The starting design was a 115-residue nanobody directed at a DUF6908 domain-containing protein from Halobacteria. Nothing was assayed: all structures and effects on binding were predicted by a model.

Target sequence: MEAIKEILASLGIESIEEMTVNESYTIEVYGYEDLTIEKIGPSRVSVAHHYVQRGDLMSDPEIVFHIDNGEWRPVRYTQHPGIHQHNPAGVDVEDFVTQWCENIREQGFVDAAKEMSEGC

Starting design: QVQLVESGGGLVQAGGSLRLSCAASGFTGSISYAYWYRQAPGKEREWVAAIDLLDGGTEYADSVKGRFTISRDNAKNTVYLQMNSLKPEDTAVYYCYVKNPNRYWGQGTQVTVSA

Numbering is sequential along each chain, without an antibody scheme. The nanobody lay against a surface formed largely of strands. In CDR1, Tyr33 rested on the target's Ile40 and hydrogen-bonded to its Glu62 and Arg76, while Tyr35 and framework Trp47 covered target Val21. In CDR2, Asp52, Leu54, Asp55 and Glu59 gathered around the target's Arg44 and Arg76. In CDR3, Tyr97 met target Asn22, and Lys99 formed a salt bridge with target Glu38.

The Ser30Pro+Gly57Arg variant was predicted to keep about the strength of the starting design. Neither serine nor proline at CDR1 position 30 held a steady contact. In CDR2, Arg57 put a positive charge near the target's Arg44, which glycine had only grazed. The binder moved and traded some hydrogen bonds for others, perhaps offsetting the repulsion. The starting sequence remained the working design.

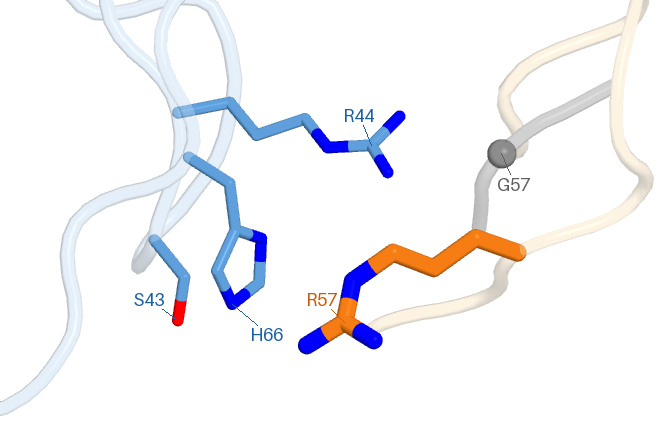
Gly57Arg near target Ser43, Arg44 and His66, with the old side chain gray, the new one orange and target residues blue. The close-ups each come from a single predicted structure, whose polar contacts are dashed; the text follows the consensus of the predictions, so the two can differ.

Modeling suggested that, upon Tyr33Phe+Tyr97Ile, the binder lost much of its affinity. No reliable placement emerged. Phenylalanine lacks the hydroxyl through which Tyr33 had bonded to target Glu62 and Arg76, and isoleucine could not reproduce Tyr97's hydrogen bond to target Asn22. Either loss might have mattered, and the pair was dropped.

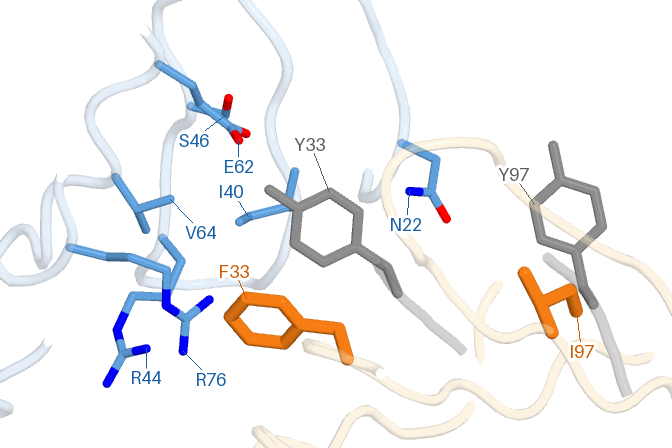
Tyr33Phe+Tyr97Ile with target Asn22, Ile40, Glu62 and Arg76.

With Ser30Pro+Pro101Thr in the binder, predicted affinity rose. Neither original residue had touched the target steadily. Pro30 now lay against the target's Met58 and His80, while Thr101, in CDR3, met its Val52 and Leu57 and hydrogen-bonded to its Gly55 backbone. Threonine offers a methyl group and a hydroxyl, a plausible match for nonpolar side chains beside exposed backbone. Pro30 had made no such contacts in the first variant, so its fit apparently depended on context. Both mutations entered the working design.

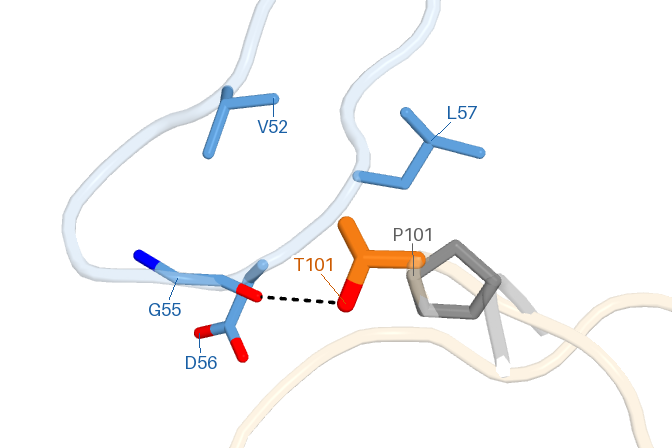
Pro101Thr with target Val52, Gly55, Asp56 and Leu57.

Once Pro30Asn+Tyr33Met was made, the modeled interaction was weakened. Asn30 hydrogen-bonded to target His80 but gave up proline's contact with target Met58. Met33 still reached target Ile40, without tyrosine's bonds to Glu62 and Arg76. Replacing two rings with more flexible side chains may have loosened the fit of CDR1. Neither change was kept.

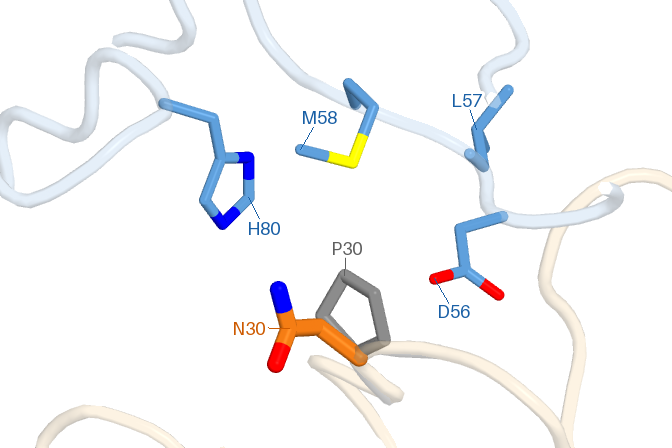
Pro30Asn with target Asp56, Leu57, Met58 and His80.

The Asp55Tyr+Lys99Arg variant was computed to bind far more weakly than the working design. Tyr55 kept contact with target His86 but lost aspartate's salt bridges to target Arg44 and Arg76. Arg99 preserved the bridge to target Glu38 and also reached Glu62, Ser46 and Ile40. However, the binder shifted, Tyr33 lost its bond to target Glu62, and Pro30 left target Met58. The added contacts seemed to come at the expense of existing ones, and the variant was discarded.

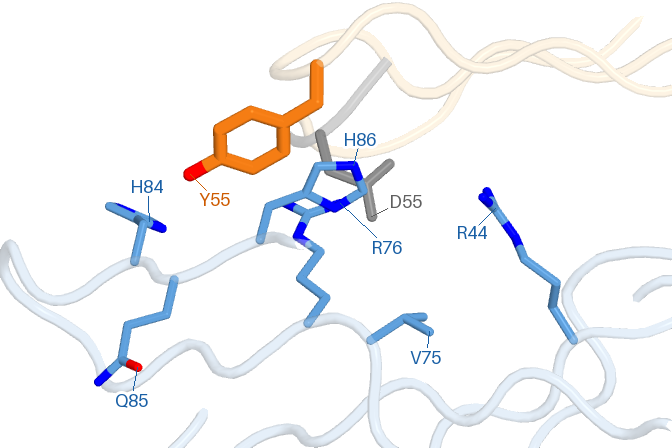
Asp55Tyr with target Arg44, Arg76, His84 and His86.

Upon Tyr33Asn+Asp52Asn, the model indicated a large loss of affinity and could not dock the binder convincingly. Asn33 removed the ring that had covered target Ile40, while Asn52 neutralized a side chain that had paired with target Arg44 and Arg76. Small neutral amides probably replaced neither the surface nor the charge. The working design stood.

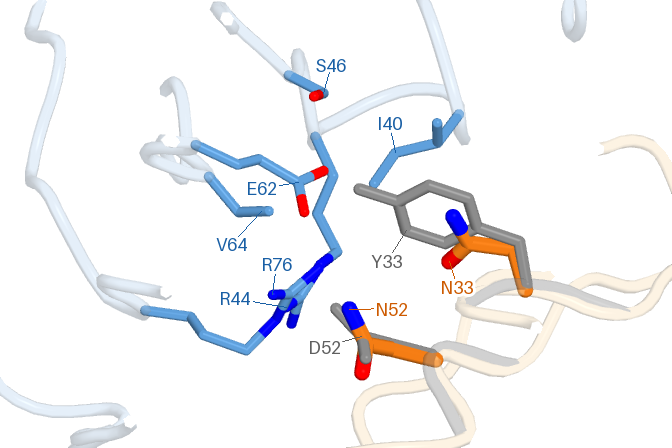
Tyr33Asn+Asp52Asn, overlaid on the earlier design's pose, with target Ile40, Arg44, Glu62 and Arg76.

When Gly29His+Thr101Ser was introduced, predicted affinity fell sharply. Gly29, in CDR1, had bonded to target Asp56 through its backbone. His29 engaged both Asp56 and Gly55, but its neighbors came away, Thr28 from target Asp56 and Pro30 from target Met58 and His80. Ser101 kept the contacts with target Gly55 and Leu57 but, lacking threonine's methyl, lost Val52. A displaced loop and thinner packing were both plausible causes, and the pair was set aside.

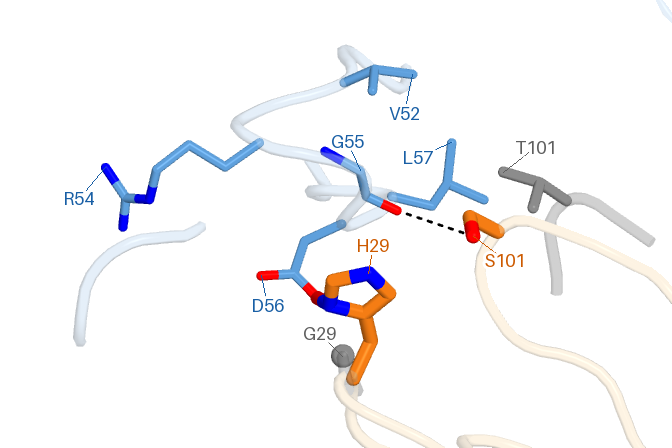
Gly29His+Thr101Ser with target Val52, Gly55, Asp56 and Leu57.

With Asp52Tyr+Leu54Met in place, the computed interaction was severely undermined. Tyr52 leaned on target Gly41 and Arg44, without aspartate's salt bridges to Arg44 and Arg76. Met54 contacted target Arg76 much as leucine had. The binder settled differently, and CDR1 lost its hold on target Asp56 and Met58. A bulky neutral ring may have been a poor exchange for a compact acid, though the mutations were not separated. Neither was retained.

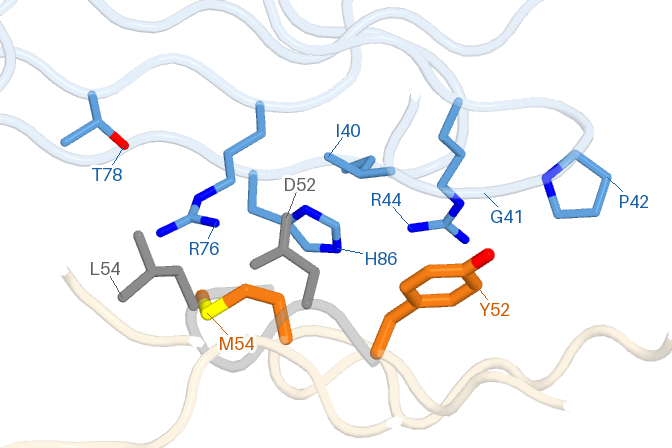
Asp52Tyr+Leu54Met with target Gly41, Arg44 and Arg76.

The Tyr97Asp+Lys99Phe variant lost a great deal of predicted strength, and its binding geometry was unresolved. Tyr97 had rested against target Asn22, and Lys99 had paired with target Glu38. Removing a positive charge and adding a negative one would be expected to suit this acidic neighborhood poorly. Both original residues stayed.

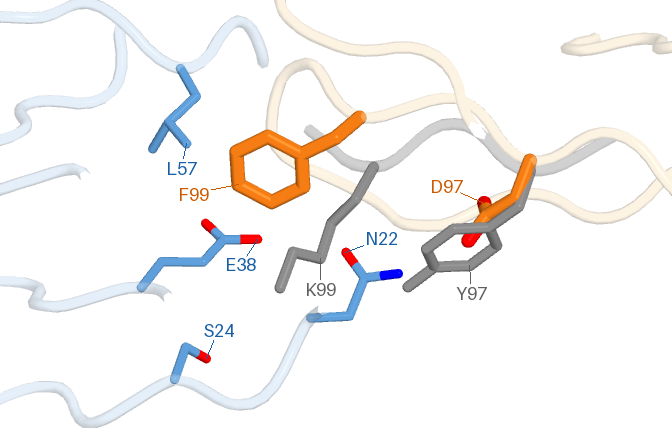
Tyr97Asp+Lys99Phe, overlaid on the earlier design's pose, with target Asn22, Ser24, Glu38 and Leu57.

Modeling pointed to a steep drop in affinity upon Tyr33Phe+Tyr97Ala. Phe33 remained on target Ile40 without tyrosine's hydrogen bonds, and Ala97 no longer reached target Asn22 steadily. The binder moved, releasing CDR1 from target Asp56 and Met58. As before, Phe33 came paired with the loss of Tyr97, so their effects could not be told apart. The variant was not pursued.

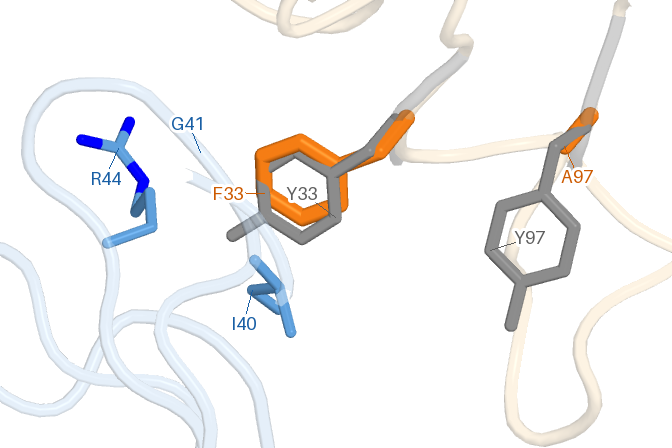
Tyr33Phe+Tyr97Ala with target Ile40, Gly41 and Arg44, the old binder overlaid on the new pose.

After Pro30Phe+Tyr97Met went into the binder, predicted affinity fell. Phe30 met target His84 instead of Met58 and His80, and Met97 only brushed target Asn22. The binder again changed position, and Thr28 and Gly29 lost their bonds to target Asp56. Phenylalanine may have been too large for proline's niche, or methionine a poor substitute for a flat ring. The working design was unchanged.

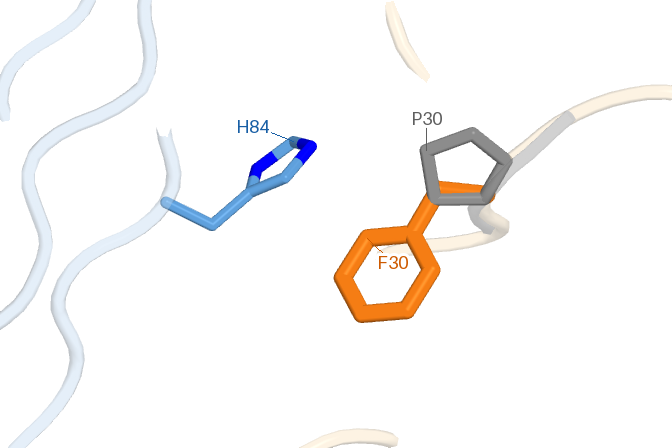
Pro30Phe with target His84, the old binder overlaid on the new pose.

Once Tyr33Phe+Asp55Ser was made, the modeled interaction was strengthened. Phe33 gave up the hydrogen bonds to target Glu62 and Arg76 but nestled against Ile40, Ser46, Glu62 and Val64. The binder's Ser32 now bonded to target Glu62, Tyr35 bonded to target Glu38, and Leu54 reached target Thr78. Ser55 kept contact with target His86 but lost aspartate's salt bridges, and Asp52 lost its bridge to target Arg44.

Closer packing apparently outweighed those losses, though neither mutation could be credited alone. The result also suggested that replacing Tyr97 had been the main liability in the earlier Phe33 variants. Both mutations joined the working design.

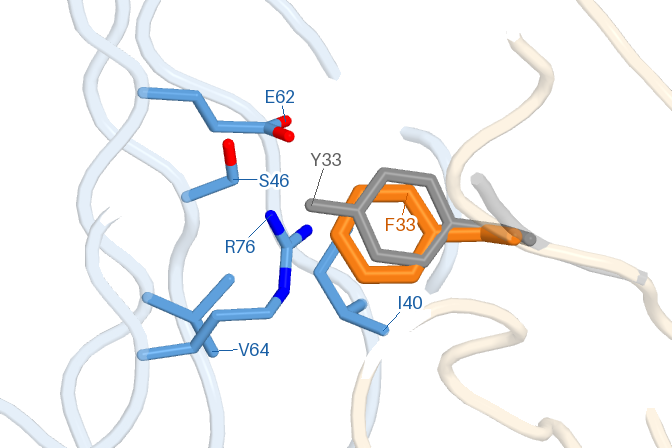
Tyr33Phe with target Ile40, Ser46, Glu62, Val64 and Arg76.

The Ser32Thr+Gly57Arg variant was predicted to be far weaker than the new working design, with no dependable binding mode. Threonine could in principle have kept Ser32's bond to target Glu62, but its methyl may have crowded the site. Arg57 again added positive charge where glycine had skimmed target Arg44, now without Asp55 nearby to balance it. The pair was dropped.

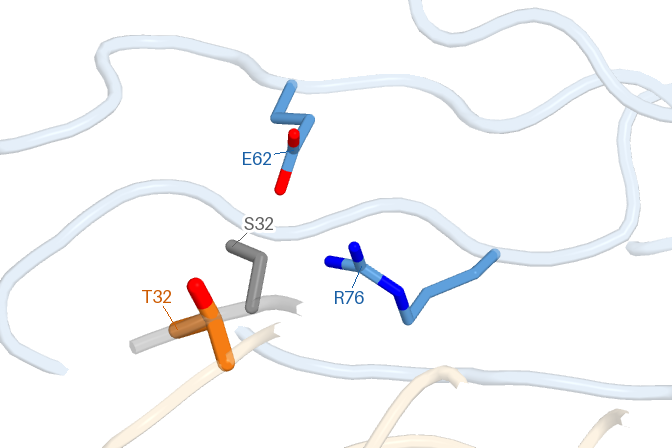
Ser32Thr, overlaid on the earlier design's pose, with target Glu62 and Arg76.

Upon Leu54Ile+Gly57Arg, the binder lost much of its modeled affinity and could not be positioned with confidence. Leu54 had lain against target Arg76 and Thr78, its backbone bonded to target His84, and isoleucine's branch near the backbone might have disturbed that fit. Arg57 was shared with the preceding variant and was therefore suspect, although it had been tolerated in the first. Neither mutation was adopted.

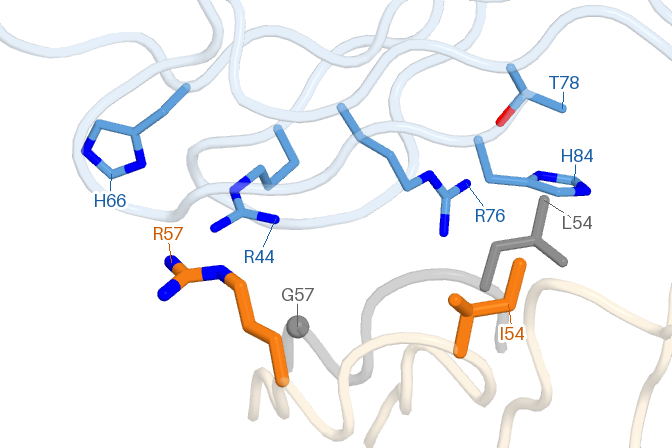
Leu54Ile+Gly57Arg with target Arg44, Arg76, Thr78 and His84.

When Gly29Asp+Tyr35Val was put in, predicted affinity dropped steeply, and no trustworthy complex resulted. Asp29 introduced an acid where the glycine backbone had bonded to target Asp56, inviting repulsion. Val35 was probably too short to cover target Val21 and Asn22, and had no hydroxyl for target Glu38. The variant was discarded.

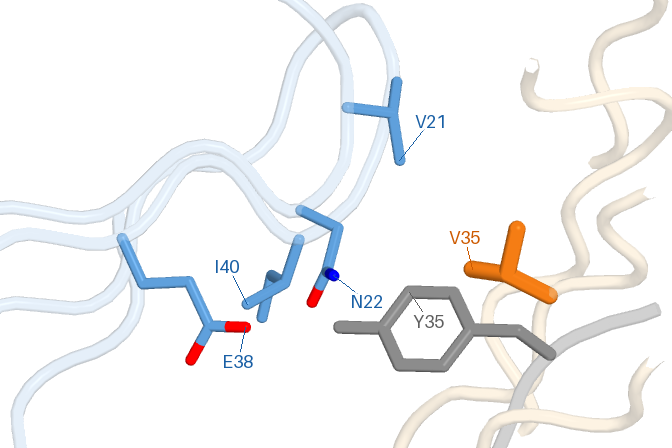
Tyr35Val with target Val21, Asn22, Glu38 and Ile40.

With Leu54Ala+Lys99Arg, the computed interaction was greatly undermined. Ala54 scarcely reached target Arg76 and lost leucine's contact with Thr78 and the backbone bond to His84. Arg99 again bridged target Glu38 and Glu62, where lysine had bridged Glu38 alone, and again the binder shifted. CDR1 came away from target Asp56 and Met58, so the extra bridge seemed insufficient compensation. The working design was kept.

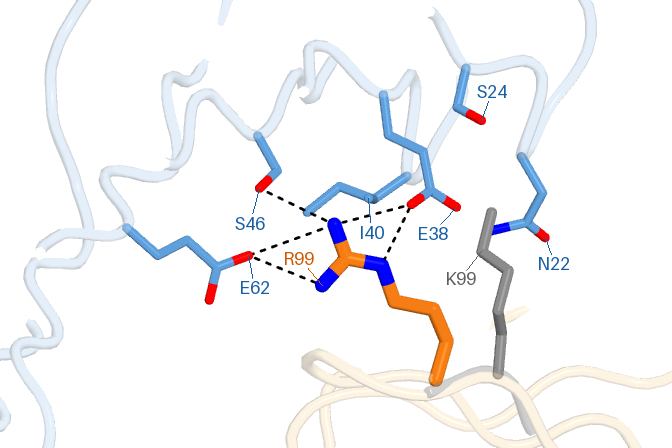
Lys99Arg with target Glu38, Ile40, Ser46 and Glu62.

The Gly29Arg+Tyr35Asp variant lost much of the working design's predicted strength, and its placement was uncertain. Arg29 might have complemented target Asp56, but it replaced a glycine whose small size may have let the backbone approach that residue. Asp35 removed the ring covering target Val21 and Asn22 and brought a like charge toward target Glu38. Neither change was carried forward.

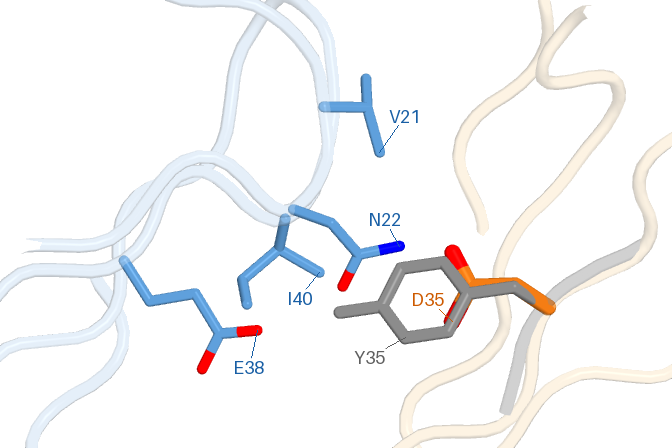
Tyr35Asp, overlaid on the earlier design's pose, with target Val21, Asn22, Glu38 and Ile40.

The best design overall carried Ser30Pro+Tyr33Phe+Asp55Ser+Pro101Thr. It was predicted to bind far better than the starting design, with moderate confidence in the modeled interface.

Final design: QVQLVESGGGLVQAGGSLRLSCAASGFTGPISFAYWYRQAPGKEREWVAAIDLLSGGTEYADSVKGRFTISRDNAKNTVYLQMNSLKPEDTAVYYCYVKNTNRYWGQGTQVTVSA

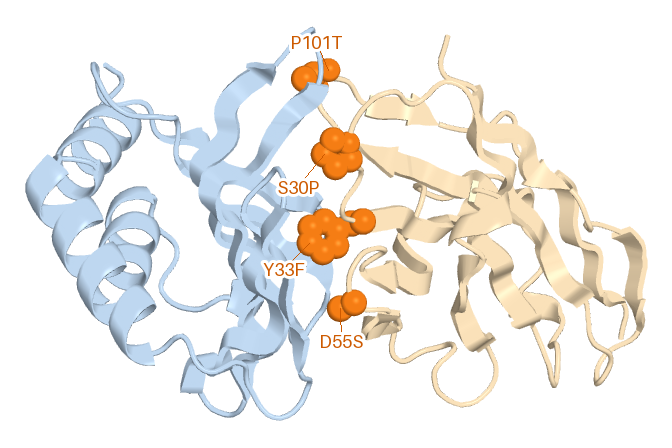
The final complex, with the target pale blue, the binder pale orange and the side chains that differ from the start as orange spheres.

Because mutations came in pairs, preferences at single positions remained inferences. The predictions favored an aromatic center: Phe33 against the target's Ile40 and Val64, Tyr35 and Trp47 over its Val21, and Tyr97 on its Asn22. Polar partners surrounded this center, with the binder's Ser32 serving target Glu62, Tyr35 and Lys99 serving target Glu38, and Asp52 serving target Arg76. Leucine suited position 54, against target Arg76 and Thr78, while a small neutral serine served at 55, beside target His86.

At the edge, the predictions favored compact residues: Thr28 and Gly29 at target Asp56, Pro30 on target Met58 and His80, and Thr101 at target Gly55 and Leu57. They disfavored variants that added a side chain at 29, removed the ring at 33, 35 or 97, neutralized 52, or replaced Leu54 or Lys99. Arginine at 57, close to target Arg44, was at best tolerated. Above all, they favored keeping CDR1 seated on the target's Asp56 and Met58, since variants that gained contacts elsewhere while loosening that grip were consistently modeled as weaker.